A nanobody against a bacterial polyketide cyclase

The target is a bacterial polyketide cyclase, or possibly one domain of it. The site addressed by the nanobody combines loops, short stretches of strand and a helical patch, with acidic side chains among nonpolar ones.

Target sequence: MNAISWPKKWIPGETDNFVSNEVIVKGLDFNKVVQHLRDASHWEKYYKNSGNVRVYNQDDTILKDKTRFRFETFGFLVEAQVEEFELKDTILRLAWRGWNEAKGDEYLEAYHAWIVEKLDNDRVRILTQESQSGVPAKALAKSVPNAMLNGHQAWLDGLVAYSR

Starting nanobody: QVQLVESGGGMVQPGGSLRLSCAASGFTLSRYAMSWVRRAPGKGPEWVSTIRPVNDKGYYADSVKGRFTISRDNAKNTLYLQMNSLKPEDTALYYCARTLDWNDDTLQVWHWGQGTQVTVSS

Predicted structure:
């Protein structure tokens, strides 16, 4: 099974907060999962902790390499840029940098990465991992350590249900 | 250090109005989703309203929609809840909250205030 490729700045265990969520589903359509994940305008249909998506400088809302976008999640307004994009017949790699428009002790930045891949025996694997840095990331890890884990599980469960 | 301090609660007749305030310190209120959550006697927390950072749009539980208005004054770093047409079932301890998720199924709160009591009775 493939692993997420981490830029040096974002290596899990060397940042202030990290979560990993994964599901493997038999009989799920790989192309539908890819379609529904890549179209950021669809996220709020199946992941309620998302909203107000805006994709900049593009005619459509389909994420690709260097797509600039923003959305609301976990009570933050997140600015984002896609930093990894690779789509092949059996695998999608998609990752973005995220940050809030804040300074000092309110600044939070993140790297959020996805793998969607076909496995043997008619299975699809969906992996999502996020690494975060900043004073708010440290605070979330201490006071509400399961918040991002629970939220990203809802994202995976919604994506699976929406793609059946 | 984050603090949320509610005020403006009290006793009121059915049909009356109250305005709740929540003074925030330790963070810039306008950058985050903020909510009002209430706890009626003998019940668990119930989400009332959320204001989001984009466009200051307010979201409301069905039980208060059309009667309550969430707002904020960013210069004062203060959140408000205007409550009109109050009913006995609105009696509760009302909390200001900095929320990570604001729907009924997955309410997750980062910071709670102390609460302010609202009592609606004839």
């Amino acid at each position: 099974m493939n692993a997420i490729s981490w830029p040096k700045k974002w290596i899990p265990g060397e940042t202030d907060n990290f979560v990993s969520n994964e599901v493997i589903v038999k009989g799920l359509d790989f192309n539908k999962v890819v379609q529904h994940l890549r179209d950021a305008s669809h996220w709020e249909k199946y992941y309620k902790n998302s909203g107000n998506v805006r994709v900049y400088n593009q005619d459509d809302t389909i994420l690709k390499d260097k797509t600039r976008f923003r959305f609301e999640t976990f009570g933050f307004l997140v600015e984002a840029q896609v930093e990894e994009f690779e789509l092949k017949d059996t695998i999608l790699r998609l990752a973005w940098r995220g940050w809030n428009e804040a300074k000092g002790d309110e600044y939070l930045e993140a790297y959020h990465a996805w793998i969607v891949e076909k496995l043997d025996n008619d299975r699809v694997r969906i992996l999502t991992q996020e690494s975060q840095s900043g004073v708010p990331a440290k605070a979330l890890a201490k006071s509400v350590p399961n918040a991002m884990l629970n939220g990203h599980q809802a994202w995976l469960d919604g994506l699976v249900a929406y793609s059946r | 250090q984050v603090q949320l301090v509610e005020s403006g609660g009290g006793m009121v007749q059915p049909g009356g109005s109250l305005r709740l305030s929540c003074a925030a310190s330790g963070f810039t209120l306008s950058r985050y989703a903020m909510s009002w959550v209430r706890r009626a006697p003998g019940k668990g927390p119930e989400w009332v309203s959320t204001i989001r950072p984009v466009n200051d749009k307010g979201y409301y539980a069905d039980s208060v929609k059309g009667r309550f208005t969430i707002s904020r004054d960013n210069a004062k770093n203060t959140l408000y809840l205007q409550m009109n047409s109050l009913k006995p079932e609105d009696t509760a301890l009302y909390y200001c909250a900095r929320t990570l998720d604001w729907n009924d199924d997955t309410l997750q709160v980062w910071h709670w205030g102390q609460g302010t009591q609202v009592t609606v009775s004839s």

Numbering runs sequentially along each chain and follows no antibody scheme. All structures and outcomes here are computed, not measured, and real binding may differ.

At the start, the binder's first recognition loop, CDR1, lies against target Gly75, Phe76, Ala102 and Glu106. CDR2 covers target Glu72 and Leu77, and CDR3 reaches the helical patch around target Leu140. Each candidate is made from the current lead, the best design so far.

The first candidate has tryptophan in place of Tyr32 and asparagine in place of Trp110. Tyr32 rests on target Phe76 and hydrogen-bonds to Glu106, while Trp110 spans target Phe76, Pro136, Ala139 and Leu140 and hydrogen-bonds to Ser143. With these swaps, the binder is predicted to bind far worse. No reliable bound arrangement emerges, so the contacts offer no explanation.

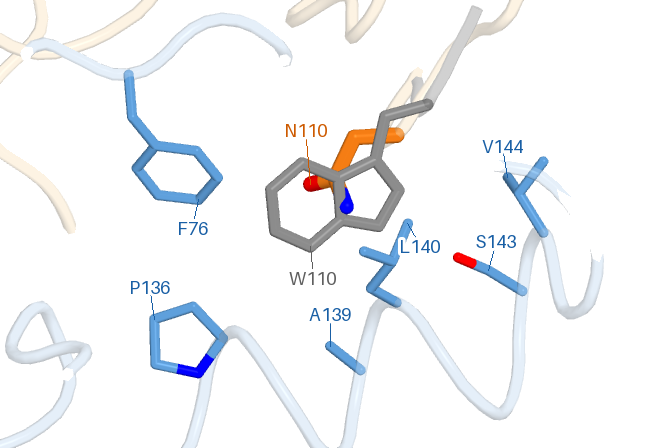
Asparagine (orange) in place of binder Trp110 (gray), with target residues including Phe76, Leu140 and Ser143 in blue. These views use one predicted model apiece and draw its polar contacts as dashes; a bond that most other predictions lack is treated as absent in the text.

The next has serine in place of Asp104, which has no settled contact, and methionine in place of Trp110 on the helical patch. On this prediction, the pair would make binding stronger, and both enter the current lead. Met110 lies against target Ala139, Leu140 and Ser143. Binder Pro53 gains target Phe76 and binder Trp102 gains target Glu72, although Tyr32 loses its hydrogen bond. A flexible nonpolar chain may suit the patch, but neither swap is tested alone.

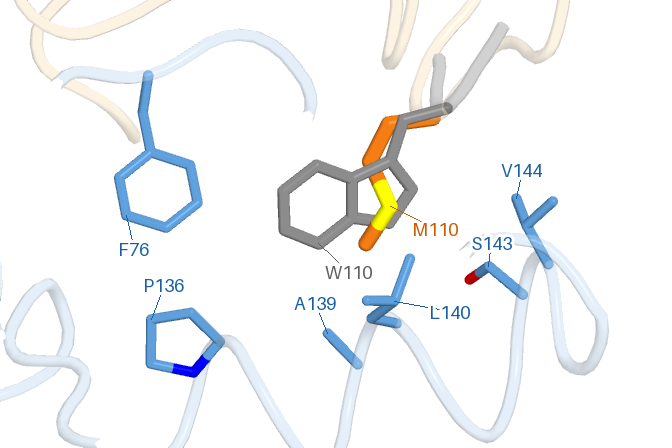
Methionine in place of binder Trp110, with target Phe76, Ala139, Leu140 and Ser143.

Leucine then goes in place of both Gln108, which touches target Ala147, and the new Met110. If both swaps are made, the target is expected to find the binder a looser partner. Leu108 only grazes target Ala147, and Leu110 only grazes target Ser143 and Val144. Branched leucine perhaps lacks the reach of methionine.

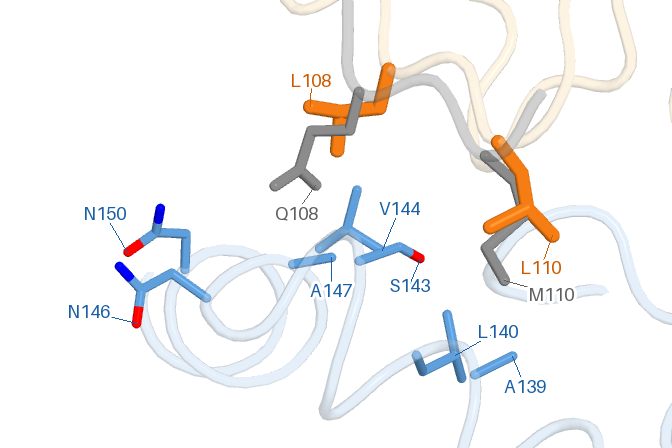
Leucines in place of binder Gln108 and Met110, with target Leu140, Ser143, Val144 and Ala147.

Another candidate has histidine in place of Thr99, a CDR3 residue that brushes target Phe74 and Gly75. This variant is predicted to bind much less strongly. Its placement on the target is uncertain, and one guess is that the ring needs more room than the loop allows.

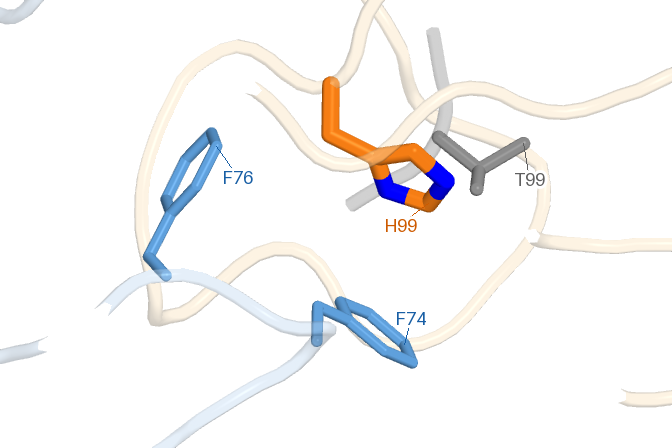
Histidine in place of binder Thr99, with target Phe74 and Phe76.

Leucine in place of Gln108, beside target Ala147, is next tried alone. With this swap, predicted binding stays about the same, and the current lead keeps glutamine. Leu108 meets target Val144 as well as Ala147, to no evident benefit. This suggests that the double-leucine candidate suffers mainly from its swap at position 110.

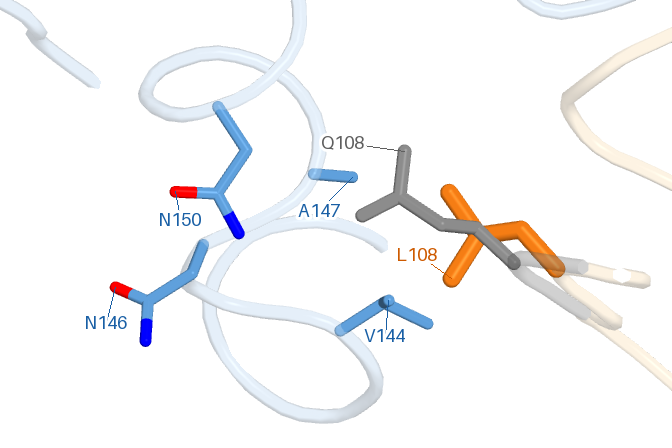
Leucine in place of binder Gln108, with target Val144 and Ala147.

Methionine in place of Arg31 comes with tyrosine in place of Pro53. Arg31 touches target Ala102, hydrogen-bonds to the Glu101 backbone and forms a salt bridge with Glu106, while Pro53 rests on target Glu72 and Phe76. As modelled, the pair would make binding much weaker. Met31 retains only target Ala102, and Tyr53 meets target Leu77 and makes a backbone hydrogen bond to Glu72. Either the lost polar contacts or the loss of proline's rigidity in CDR2 could contribute.

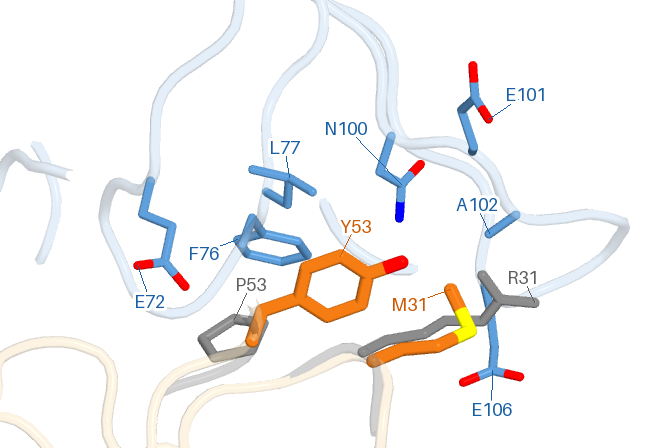
Methionine and tyrosine in place of binder Arg31 and Pro53, with target Glu72, Leu77, Ala102 and Glu106.

The following candidate has methionine in place of Asn55, which skims target Asn52, and valine in place of Leu100, which sits against target Leu140 and Val144. So altered, the binder is expected to be a far looser partner. No dependable complex is obtained. Valine may be too short to reach the nonpolar patch, but the two swaps cannot be separated.

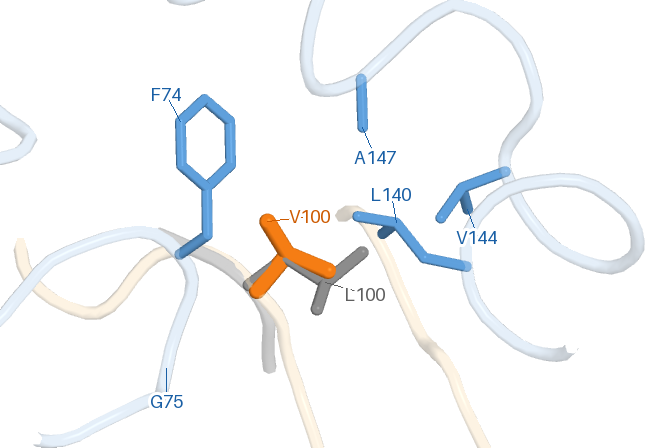
Valine in place of binder Leu100, with target Phe74, Leu140 and Val144.

Leucine in place of Arg31 revisits the CDR1 contact with target Glu101, Ala102 and Glu106. This variant is predicted to bind more strongly and becomes the current lead. Leu31 lies against target Ala102 and Glu106, and binder Tyr32 regains its hydrogen bond to that glutamate. Salt bridges carry a cost in shedding water, so packing and the restored bond may be worth more here.

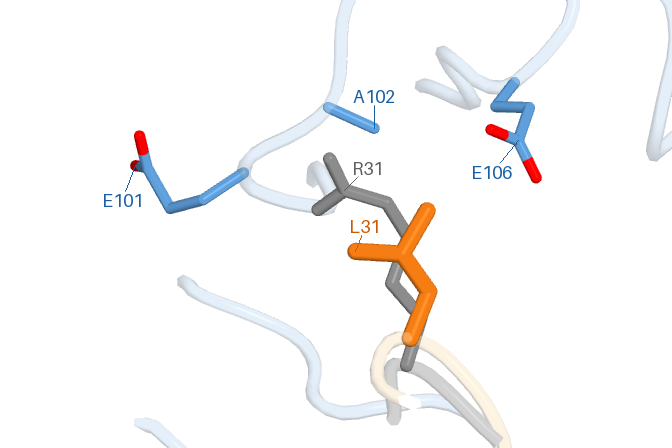
Leucine in place of binder Arg31, with target Glu101, Ala102 and Glu106.

Isoleucine in place of Thr99, which now brushes only target Gly75, is paired with glutamate in place of Met110, which covers target Ala139, Leu140 and Ser143. With both present, the binder is computed to bind far worse. Ile99 remains marginal, Glu110 scarcely reaches the patch, and Tyr32 loses its hydrogen bond. A charge beside a largely nonpolar surface is a likely liability, though Ile99 may share the blame.

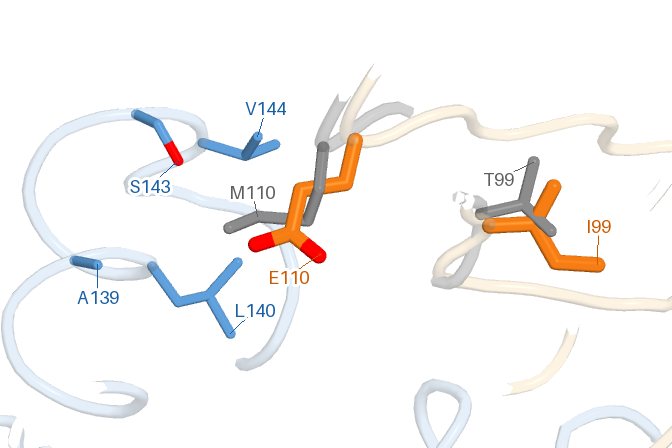
Isoleucine and glutamate in place of binder Thr99 and Met110, with target Ala139, Leu140 and Ser143.

Asparagine in place of Phe27 alters a CDR1 residue at the fringe of target Glu106. On this prediction, binding would be little different, and the swap is not kept. Asn27 is just as peripheral, which may explain the tolerance.

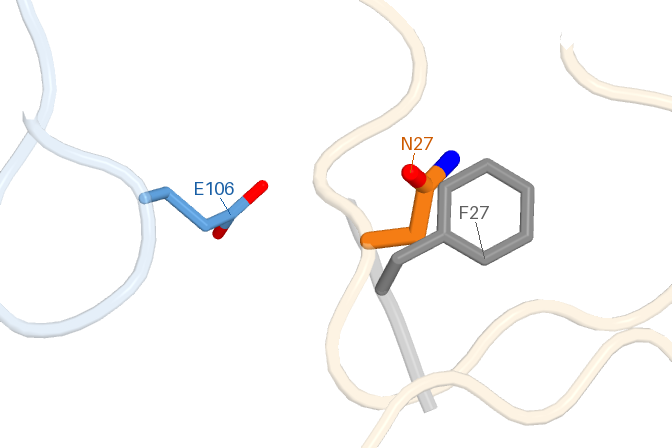
Asparagine in place of binder Phe27, with target Glu106.

Alanine in place of Tyr32 changes the side chain that joins target Phe76 and Glu106. If this swap is made, the target is expected to find a much looser partner. Ala32 merely grazes target Gly75, and binder Leu31 loses target Ala102. Tyrosine apparently does two jobs, packing through its ring and hydrogen-bonding through its hydroxyl, and a methyl group does neither.

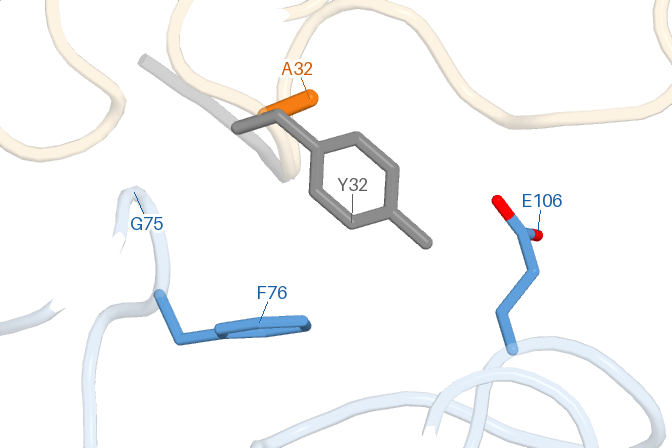
Alanine in place of binder Tyr32, with target Gly75, Phe76 and Glu106.

Serine in place of Met110 is a single swap opposite target Ala139, Leu140 and Ser143. The variant is predicted to bind much less strongly. Ser110 gives up those contacts for a faint one with target Val144, and the Tyr32 hydrogen bond disappears. A short polar side chain seems unable to cover the patch.

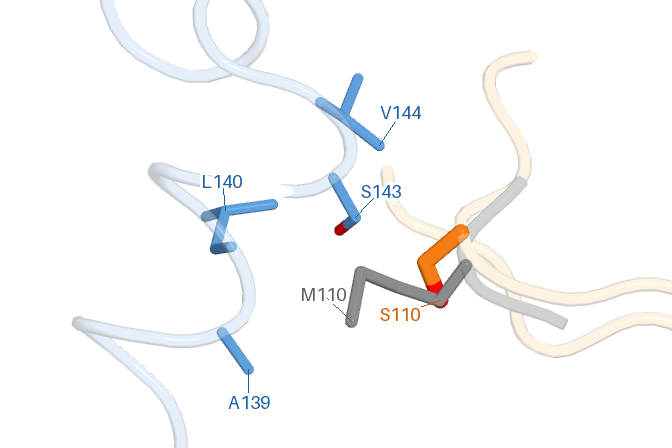
Serine in place of binder Met110, with target Ala139, Leu140, Ser143 and Val144.

Threonine in place of Asp101 changes a CDR3 residue in light contact with target Asn49. With this swap, the binder is predicted to bind better, and Thr101 joins the current lead. It touches target Asn49 just as lightly, while binder Met110 loses target Leu140. The contacts do not explain the gain.

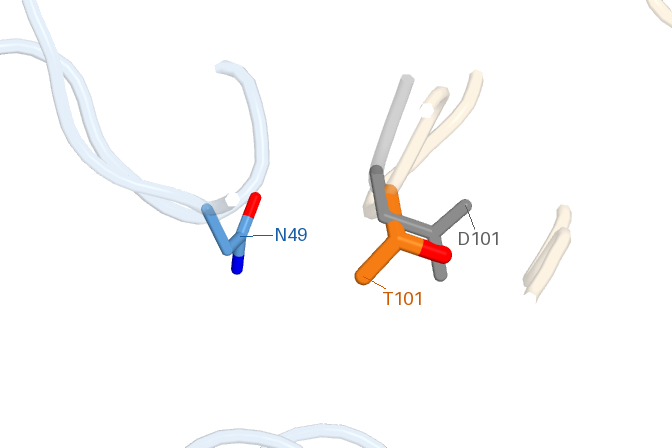
Threonine in place of binder Asp101, with target Asn49.

Leucine in place of Val109 enlarges a CDR3 residue that hardly reaches target Val144. As modelled, this would make binding much weaker. Leu109 is no more engaged, but binder Tyr32 loses its hydrogen bond to target Glu106. The effect may be indirect, through the way the binder's loops sit together.

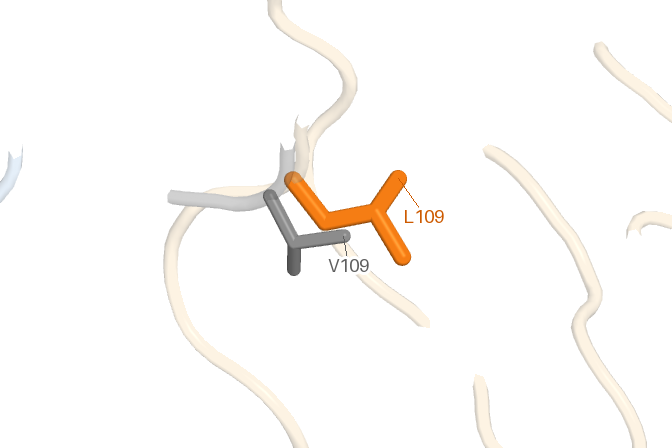
Leucine in place of binder Val109, with no target residue near enough to be drawn.

Leucine in place of Ala33 accompanies glutamate in place of Val54. Ala33 pairs backbone to backbone with target Gly75, while Val54 nestles among target Asn52, Arg70, Glu72 and Leu77, its backbone hydrogen-bonded to Glu72. With both built in, the binder is expected to be a far looser partner. Leu33 preserves the pairing, but Glu54 keeps only target Leu77, and binder Pro53 loses its packing. Repulsion from target Glu72 is a plausible cause, although the bulk of Leu33 may also matter.

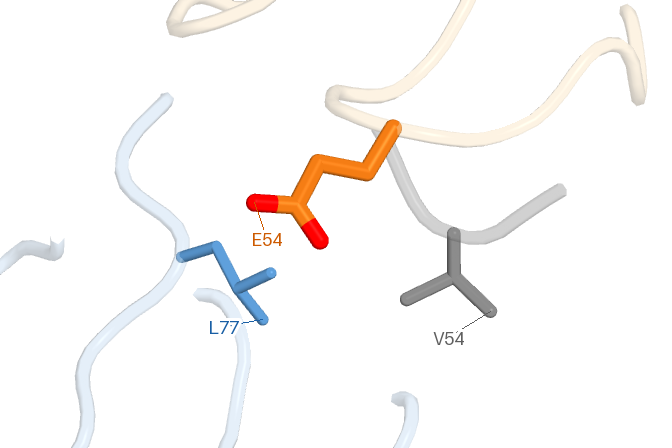
Glutamate in place of binder Val54, with target Leu77 and the old binder laid onto the new pose.

Alanine in place of Val54, at that same site, is combined with aspartate in place of Met110, which now rests on target Ala139. This variant is computed to bind much less strongly. Ala54 keeps valine's contacts except for target Arg70, whereas Asp110 only skims target Val144 and Tyr32 loses its hydrogen bond. The serine result makes position 110 the likelier cause, without proving it.

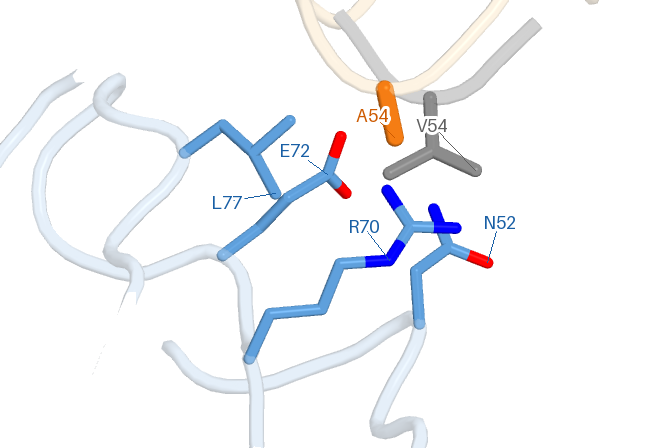
Alanine in place of binder Val54, with target Asn52, Arg70, Glu72 and Leu77.

Arginine in place of Phe27, near target Glu106, comes with asparagine in place of Tyr32, which engages target Phe76 and Glu106. With these swaps, predicted binding is far worse. Arg27 stays peripheral, and Asn32 only brushes target Gly75 and Phe76. New packing by binder Arg98 and Met110 apparently cannot compensate, and the alanine result at position 32 points to the missing tyrosine.

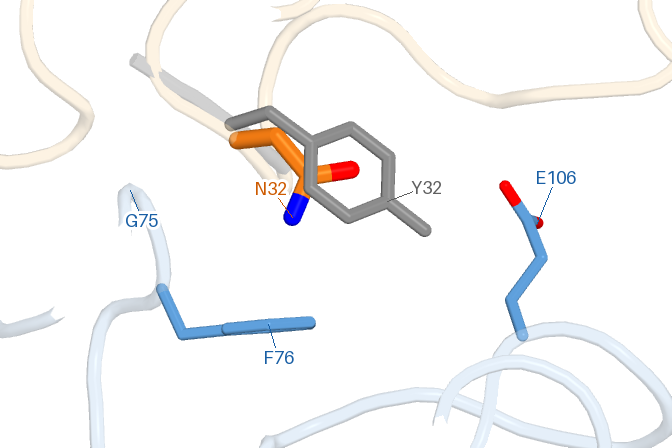
Asparagine in place of binder Tyr32, with target Gly75, Phe76 and Glu106.

The best design overall carries leucine in place of Arg31, threonine in place of Asp101, serine in place of Asp104 and methionine in place of Trp110. It is predicted to bind far better than the starting nanobody, and its interface is modelled with confidence.

Final nanobody: QVQLVESGGGMVQPGGSLRLSCAASGFTLSLYAMSWVRRAPGKGPEWVSTIRPVNDKGYYADSVKGRFTISRDNAKNTLYLQMNSLKPEDTALYYCARTLTWNSDTLQVMHWGQGTQVTVSS

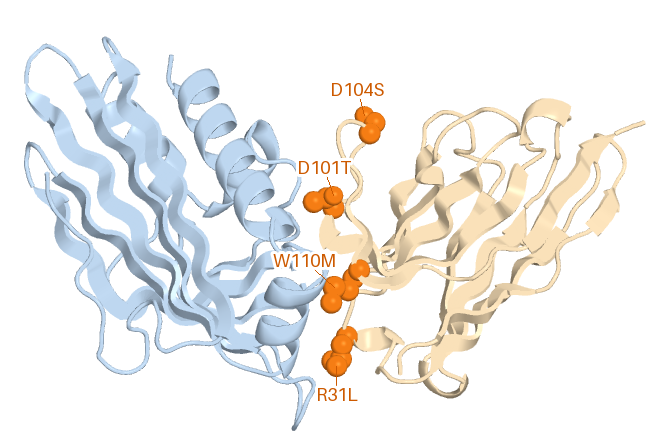
The final complex, with the target pale blue, the binder pale orange and the side chains that differ from the start as orange spheres.

Against this target, the predictions favor a binder that holds three areas together. In CDR1, they favor tyrosine at 32 to join target Phe76 and Glu106, and leucine over arginine at 31, alongside hydrogen bonds from binder Thr28 to target Glu106 and from binder Ala33 to target Gly75. In CDR2, the best design keeps compact Pro53 and Val54 against target Glu72 and Leu77, with binder Arg52 supplying a salt bridge, though none is tested alone. In CDR3, the helical patch appears to prefer nonpolar side chains with reach, namely leucine at 100 and methionine at 110, and threonine is favored over aspartate at 101.

The predictions argue against small residues at binder position 32, short polar or acidic residues at 110 and, less certainly, an acid facing target Glu72. Binder positions 27 and 108 each tolerate the single swap tried, but the larger residues tried at 99 and 109 fare badly, so slight contact with the target does not mean that a position is free to change.